A binder for this site on a glutaredoxin family protein from a Chloroflexota bacterium has to reconcile two kinds of chemistry. Exposed hydrophobic side chains, including a tryptophan, a methionine and a phenylalanine, lie beside several arginines and an aspartate, whose charges are costly to bury without partners.

Target sequence: MAEIRGYVEGSHAEHEVLLYALSTCIWCRKTRQFLESEGVAFKFVYVDLVDPEERKAIRKHIRQFSDRMAFPTLIVDDEKCIVGVKPDAIKARLGL

The starting design is a helical minibinder of 63 residues: DEFEELREYISRQLLETDGEEFEEYYRLYRLLEIAAQTKDKEERERIIEEIIREIRRIAARNQ

Folding the sequences together gives this model.
Amino acid sequence: MAEIRGYVEGSHAEHEVLLYALSTCIWCRKTRQFLESEGVAFKFVYVDLVDPEERKAIRKHIRQFSDRMAFPTLIVDDEKCIVGVKPDAIKARLGL
Amino acid sequence: DEFEELREYISRQLLETDGEEFEEYYRLYRLLEIAAQTKDKEERERIIEEIIREIRRIAARNQ
């Protein structure tokens, strides 16, 4: 069965990092690969695989930080949302 | 930037819809990814035009 959500270990675990993604999305794969290559610990959720009620909750969660919607979206420390493929912004936010 | 506008619009729909409408927008999202990887300009433009046409069709149905 495909994993709907999970946690990837990493040596950089100073921040809480949550990745919202689509399971078939090329842009999301690039961001996940970037996080892994930088050694960042992160949680992920595949939004296309969760039920509609959880998808509504995810929308509300993202809306706390951003009016923009795109995949992937990264939420850091439940304080900051990075929307889209933004490796430089991720590095700056995480102190990499 | 028409590509980024489409990407953001479709992404919003994926977060705001369910059932058949979600599946329709997910198909359009995958088409947009194909367009992004299509080197032939004419074919890429045809795919983008199809995406826009389908978005308009779905939106018209919800009036």

Its first helix lies along the target's loop from Arg68 to Phe71 and reaches Arg59. Its second helix covers the target's Cys25, Ile26 and Trp27, along with Asp48 and Arg55. Structures and binding outcomes alike are computer predictions, not measurements. Each design is made from, and compared with, the best one so far, called the working design.

The first design puts glutamate in place of Phe22, a second-helix residue that rests against the target's Asp48 and Arg55. With this edit, the predicted affinity of the binder for the target falls sharply. The model no longer places the binder with confidence, so new contacts cannot be read. Losing the ring and bringing an acid close to the target's Asp48 probably both hurt.

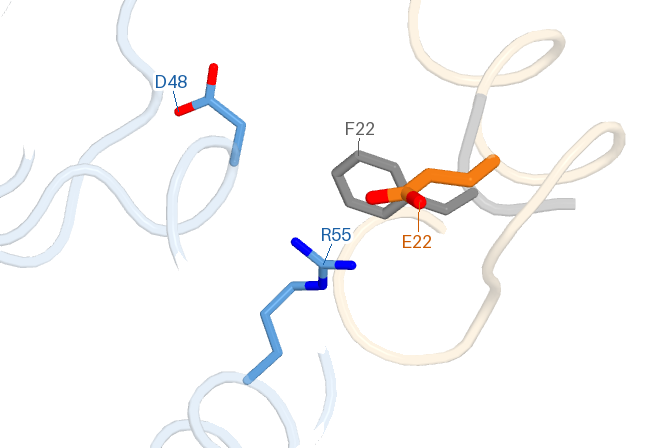
Glutamate in place of Phe22 near the target's Asp48 and Arg55, with the old side chain gray, the new one orange and target residues blue. Each close-up shows one of several predicted models, with close polar atoms joined by dashes; the text follows the consensus of the predictions, so the two can differ.

The next design has lysine in place of Arg7 and glutamate in place of Asp18. Arg7, on the first helix, touches the target's Trp27 and hydrogen-bonds to its Phe71 backbone, while Asp18, in the following loop, touches the target's Pro52. All told, this variant is predicted to bind more strongly, and it becomes the working design. Both new residues keep the packing, but the hydrogen bond goes, as does a contact between the binder's Leu14 and the target's Phe71. The contacts do not explain the gain.

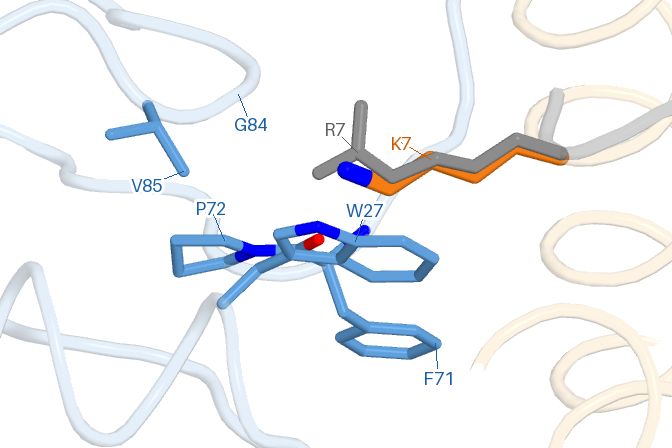
Lysine in place of Arg7, with the target's Trp27, Phe71, Pro72, Gly84 and Val85.

Arginine in place of Tyr29 changes a second-helix residue lying against the target's Leu22, Cys25 and Trp27. Computed against the working design, the outcome is strongly negative for binding. Arginine keeps the target's Leu22 and Trp27 and bonds to its Phe71 backbone, but leaves Cys25. This largely nonpolar patch probably suits a ring better than a flexible, charged chain.

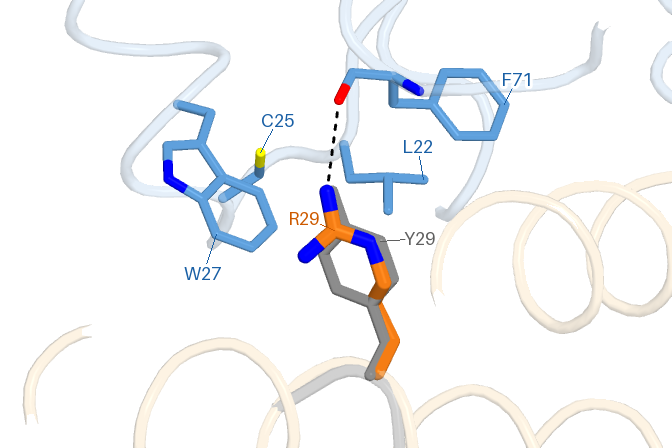
Arginine in place of Tyr29, with the target's Leu22, Cys25, Trp27 and Phe71.

Alanine in place of Leu14 shortens a first-helix residue that only grazes the target's Leu22 and Arg55. With this edit, predicted affinity drops steeply, and no reliable binding arrangement emerges. Such light contacts hardly account for the loss. Leucine may instead support the packing of the binder's helices at the interface.

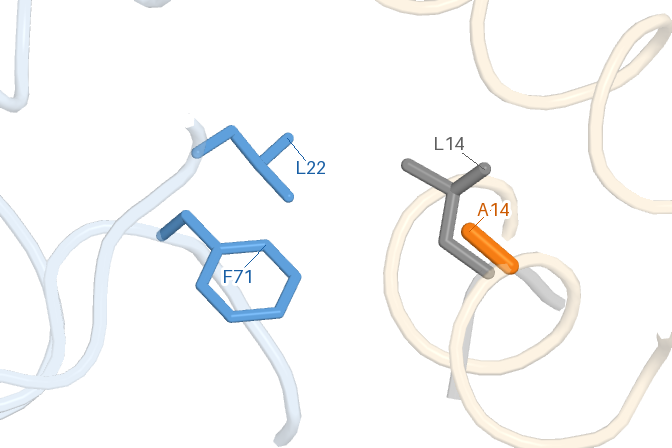
Alanine in place of Leu14, with the target's Leu22 and Phe71.

Another design puts isoleucine in place of both Lys7, which touches the target's Trp27, and Ser11, which meets its Ala70 and Phe71. Overall, the variant is expected to bind far more weakly. Ile11 adds contact with the target's Met69, but Ile7 has no lasting partner, and the binder's Phe3 leaves the target's Trp27. A branched side chain at position 11 may shift the helix, though the two edits cannot be separated.

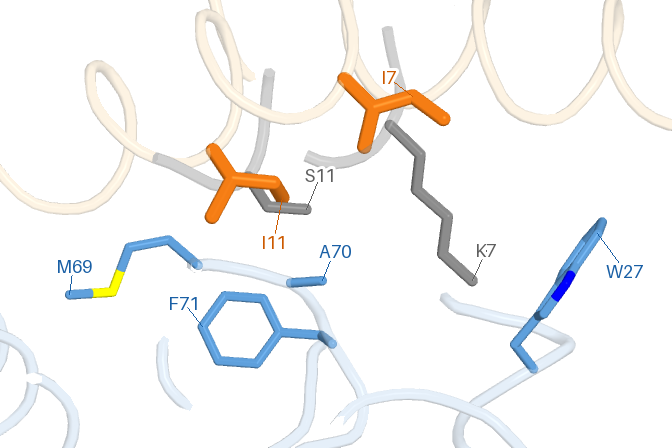
Isoleucine in place of Ser11 and Lys7, with the target's Trp27, Met69, Ala70 and Phe71.

Asparagine in place of Arg12 comes with isoleucine in place of Thr17. Arg12, on the first helix, lies against the target's Met69, and Thr17, in the loop, brushes its Arg55. Relative to the working design, the computed outcome is negative for binding. Asn12 hydrogen-bonds to the target's Arg59 and Arg63, and Ile17 remains peripheral. Elsewhere the binder loses Glu8's salt bridge to the target's Arg68 and packing against the target's Ile26, which may outweigh the new bonds.

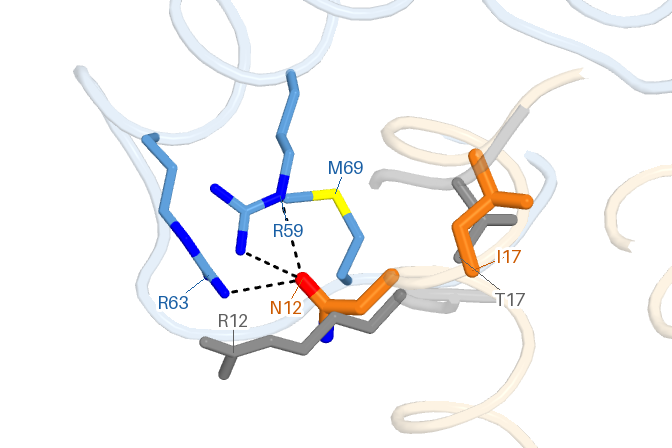
Asparagine in place of Arg12 and isoleucine in place of Thr17, with the target's Arg59, Arg63 and Met69.

Next come tryptophan in place of Lys7, beside the target's Trp27, and tyrosine in place of Phe22, beside its Asp48 and Arg55. With these edits, predicted affinity stays about where it was, and neither is kept. Trp7 spreads over the target's Trp27, Ala70, Val83 and Gly84 and bonds to its Phe71 backbone, while Tyr22 retains only the target's Arg55. The effects may cancel, or both may be small.

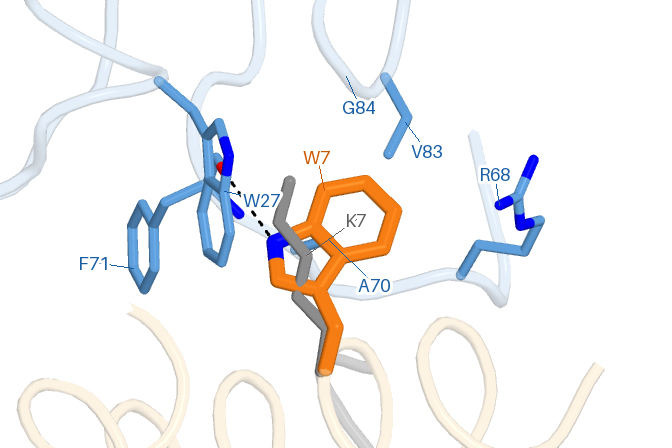
Tryptophan in place of Lys7, with the target's Trp27, Ala70, Phe71, Val83 and Gly84.

Phenylalanine in place of Lys7 is paired with histidine in place of Tyr26. Lys7 touches the target's Trp27; Tyr26, on the second helix, meets the target's Leu22 and Asp48 and hydrogen-bonds to its Thr24 and Asp48. All told, the variant binds more weakly in the model. Phe7 only skims the target, and His26 still touches Asp48 but makes neither hydrogen bond. Histidine is probably too short to replace the tyrosine hydroxyl, although either edit could be responsible.

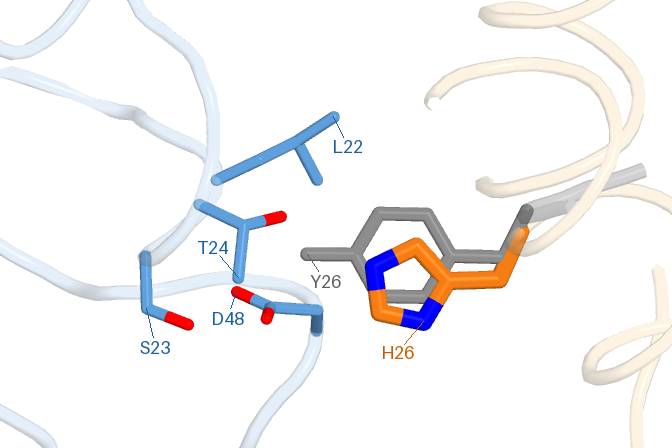
Histidine in place of Tyr26, with the target's Leu22, Ser23, Thr24 and Asp48.

Alanine in place of Leu14 returns alongside arginine in place of Phe22. The leucine lightly touches the target's Leu22 and Arg55, and the phenylalanine covers its Asp48 and Arg55. The computed outcome is strongly negative for binding, and the binder's placement becomes uncertain. The alanine edit does this alone, so all that follows about arginine is that it offers no rescue.

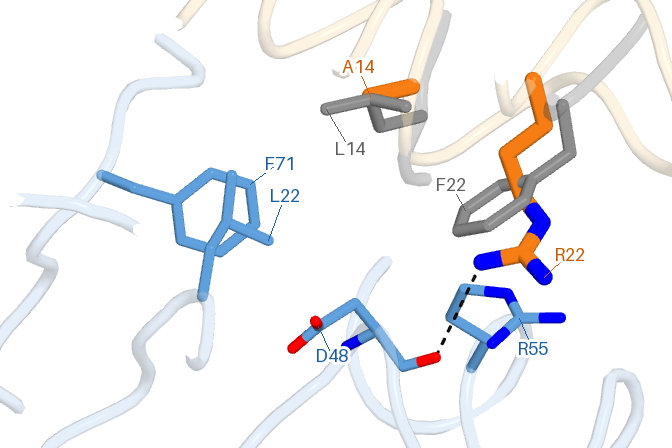
Arginine in place of Phe22 and alanine in place of Leu14, with the target's Leu22, Asp48, Arg55 and Phe71.

Methionine in place of Leu32 alters a second-helix position with no consistent target contact. With this edit, modelled affinity is essentially unchanged, and leucine stays. Methionine just reaches the target's Trp27, probably too lightly to matter.

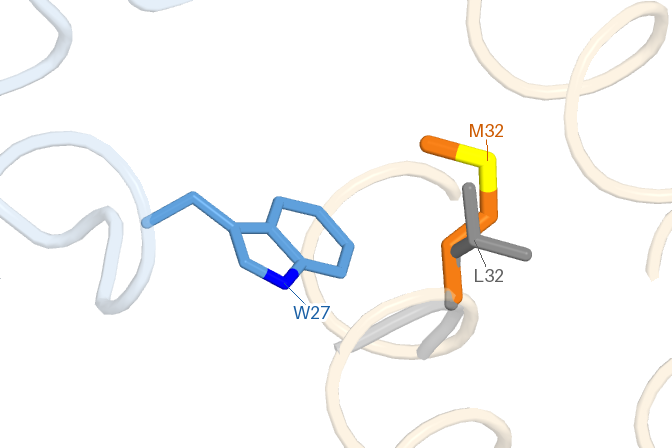
Methionine in place of Leu32, with the target's Trp27.

The next design has threonine in place of Ser11, which meets the target's Ala70 and Phe71, and aspartate in place of Glu33. That second-helix glutamate lies across the target's Cys25, Ile26 and Trp27 and hydrogen-bonds to the Ile26 backbone. Taken together, the edits are predicted to weaken binding. Thr11 adds the target's Met69, Asp33 scarcely reaches its partners, and the binder's Phe3, Lys7 and Tyr29 all leave the target's Trp27. Shorter reach at 33, branching at 11, or both may be the cause.

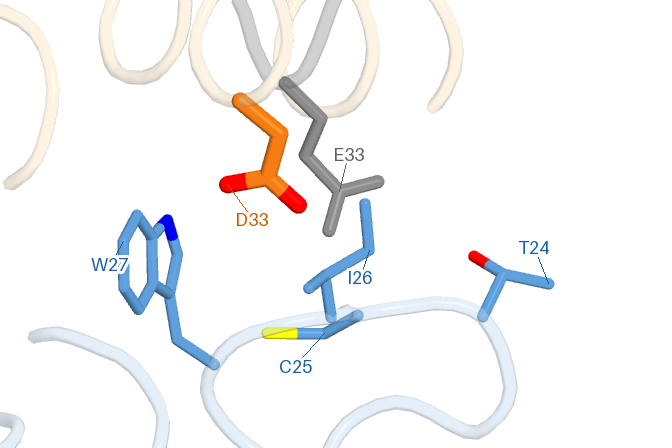
Aspartate in place of Glu33, with the target's Thr24, Cys25, Ile26 and Trp27.

Arginine in place of Glu16, which ends the first helix against the target's Arg59, accompanies glutamate in place of Phe22, over the target's Asp48 and Arg55. Against the working design, the computed outcome is heavily negative for binding. The model finds no dependable complex. As the same happens with Glu22 alone, the effect of Arg16 cannot be judged.

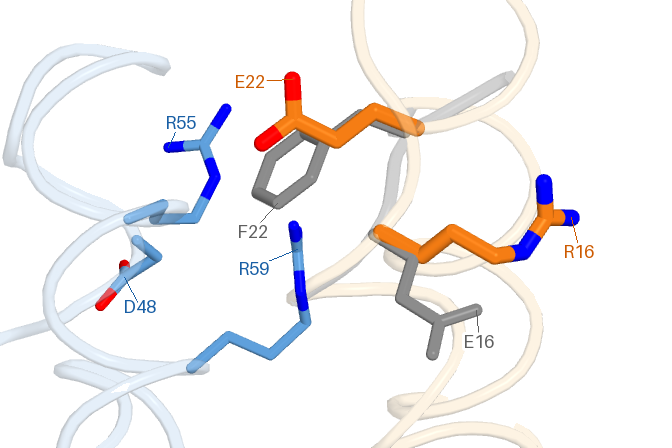
Glutamate in place of Phe22 and arginine in place of Glu16, overlaid on the earlier design's pose, with the target's Asp48, Arg55 and Arg59.

Glutamine in place of Glu33 revisits the residue that spans the target's Cys25, Ile26 and Trp27 and bonds to the Ile26 backbone. With this edit, predicted affinity rises, and glutamine joins the working design. It keeps those contacts and adds a hydrogen bond to the target's Thr24 backbone. The likely advantage is that an amide of the same length can donate as well as accept hydrogen bonds, and costs less to bury than a charge.

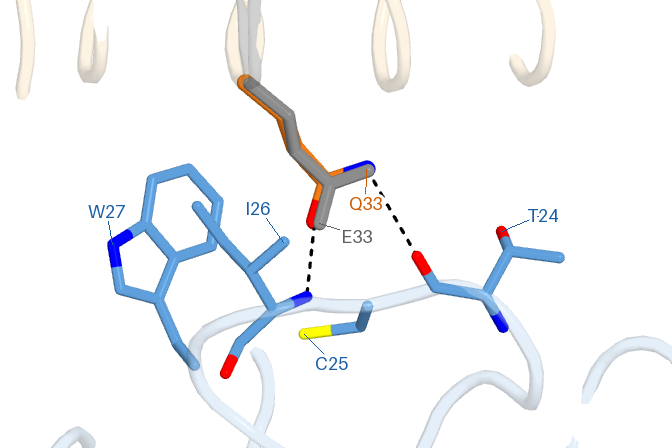
Glutamine in place of Glu33, with the target's Thr24, Cys25, Ile26 and Trp27.

Glutamate in place of Arg57 reverses a charge on the binder's third helix, at a position with no stable target contact. All told, the variant is predicted to bind no differently, and it is set aside. Glutamate finds no partner either, presumably being too far from the interface.

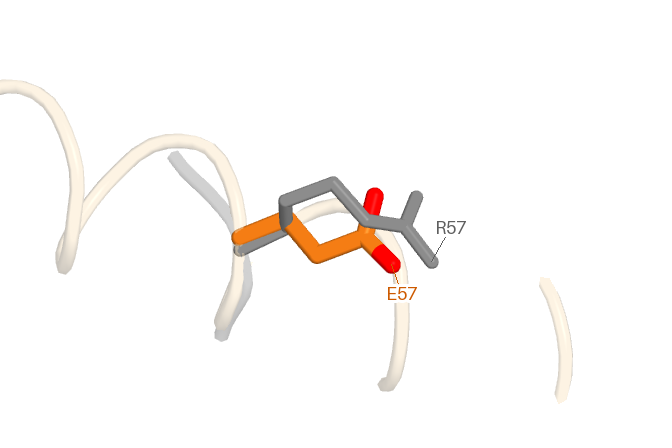
Glutamate in place of Arg57, with no target residue near enough to draw.

Phenylalanine in place of Leu32 enlarges a residue that now grazes the target's Trp27. The computed outcome is flat for binding, so leucine remains. The new ring settles against that tryptophan while the binder's Phe3 leaves it, which suggests that one contact is traded for another.

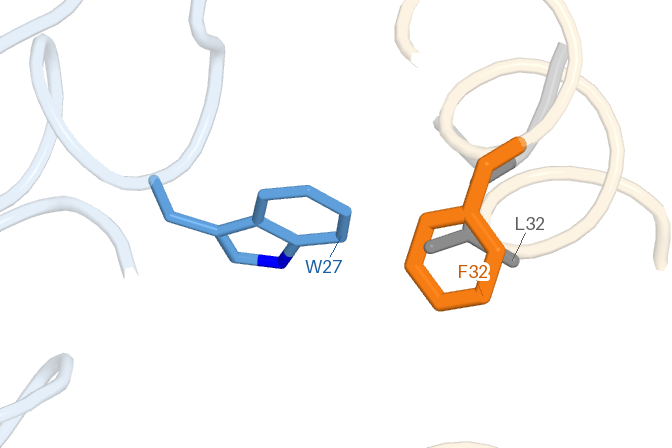
Phenylalanine in place of Leu32, with the target's Trp27.

Lysine in place of Glu4, a first-helix residue with no regular partner, comes with methionine in place of Gln37, which touches the target's Ile26 from the second helix. With these edits, expected affinity holds about level, and neither is carried forward. Met37 keeps the same contact, while Lys4 sits near the like charge of the target's Arg68. Both positions seem tolerant, though opposing effects could be hidden.

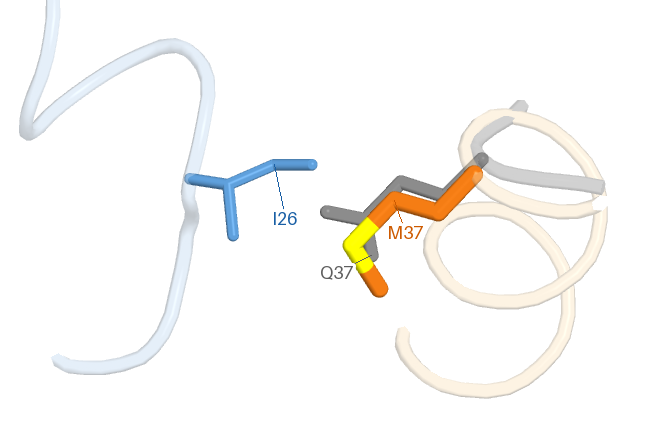
Methionine in place of Gln37, with the target's Ile26.

Another design has tyrosine in place of Leu14, now making a backbone hydrogen bond with the target's Arg55, and methionine in place of Phe22, over the target's Asp48 and Arg55. Overall, the variant is predicted to bind more weakly. Tyr14 lies against both of those target residues, while Met22 keeps only Arg55. The binder's Glu16 and Glu18 swap packing for salt bridges to the target's Arg63 and Lys56, respectively. The original leucine and phenylalanine probably fit this corner better as a pair.

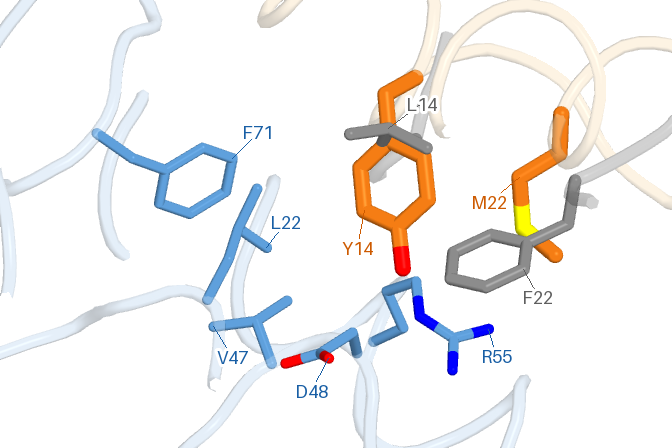
Tyrosine in place of Leu14 and methionine in place of Phe22, with the target's Leu22, Val47, Asp48, Arg55 and Phe71.

Aspartate in place of Arg12 is combined with histidine in place of Tyr29. Arg12 touches the target's Met69 and bonds to its Asp67 backbone, close to the like charge of its Arg63; Tyr29 covers the target's Leu22, Cys25 and Trp27. The computed outcome is positive for binding, and both edits enter the working design. Asp12 keeps the packing and forms salt bridges with the target's Arg59 and Arg63. His29 preserves the tyrosine's contacts, and the binder's Leu15 gains the target's Val47 and Arg55. Turning repulsion into attraction is a plausible reason, but neither edit is tested alone.

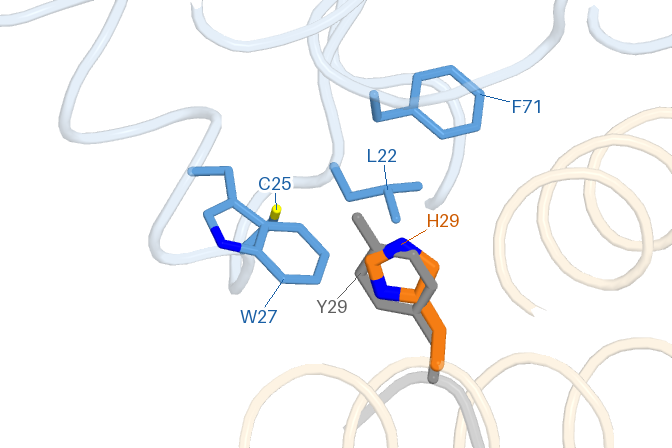
Histidine in place of Tyr29, with the target's Leu22, Cys25, Trp27 and Phe71.

Serine in place of Glu4, now salt-bridged to the target's Arg68, comes with aspartate in place of Ser11, now against the target's Met69 and Phe71. With these edits, predicted affinity stays much as it was, and the working design stands. Ser4 makes no lasting contact, while Asp11 touches the target's Ala70 and Phe71 and bonds to the Phe71 backbone. New hydrogen bonds, also from the binder's Lys7 and Gln33, may offset the lost salt bridge.

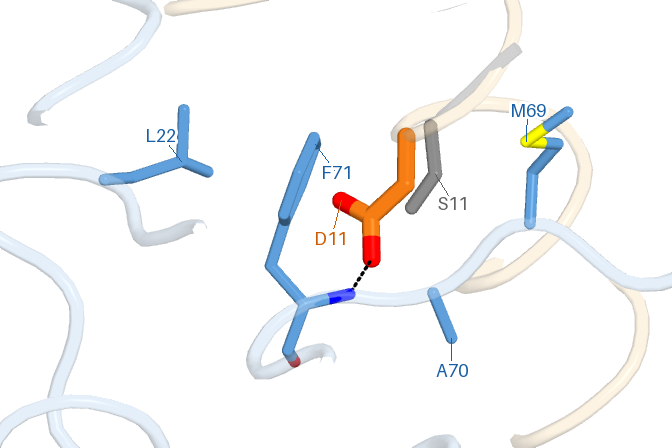
Aspartate in place of Ser11, with the target's Leu22, Met69, Ala70 and Phe71.

The best design overall carries Lys7, Asp12, Glu18, His29 and Gln33. Its interface is modelled with confidence, and its predicted binding is far better than that of the starting design.

Final sequence: DEFEELKEYISDQLLETEGEEFEEYYRLHRLLQIAAQTKDKEERERIIEEIIREIRRIAARNQ

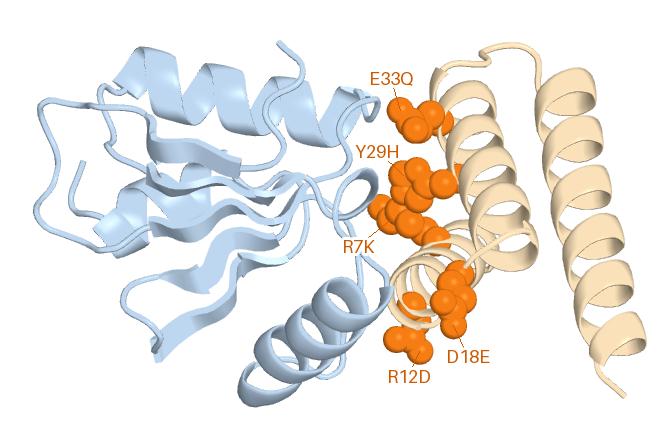
The whole final complex, with the target pale blue, the binder pale orange and side chains that differ from the start as orange spheres.

On the binder's second helix, the predictions favor an aromatic ring at 22 over the target's Asp48 and Arg55, and a ring such as histidine or tyrosine at 29 against its Leu22, Cys25 and Trp27. Glutamine at 33, which reaches the target's Ile26 backbone without a charge, is the only gain traced to a single edit. Paired edits also suggest keeping tyrosine at 26 for its hydrogen bonds to the target's Thr24 and Asp48.

On the first helix, the favored design keeps leucine at 14 and has Leu15, never varied, against the target's Met69 and Phe71. With less certainty, the predictions favor lysine at 7 beside the target's Trp27, serine or aspartate at 11, and an acid at 12 facing the target's Arg59 and Arg63. Binder positions 4, 32, 37 and 57 appear tolerant of the edits tried. The predictions argue most clearly against glutamate at 22, arginine at 29 and alanine at 14, and more tentatively against isoleucine or threonine at 11 and shorter side chains at 26 or 33.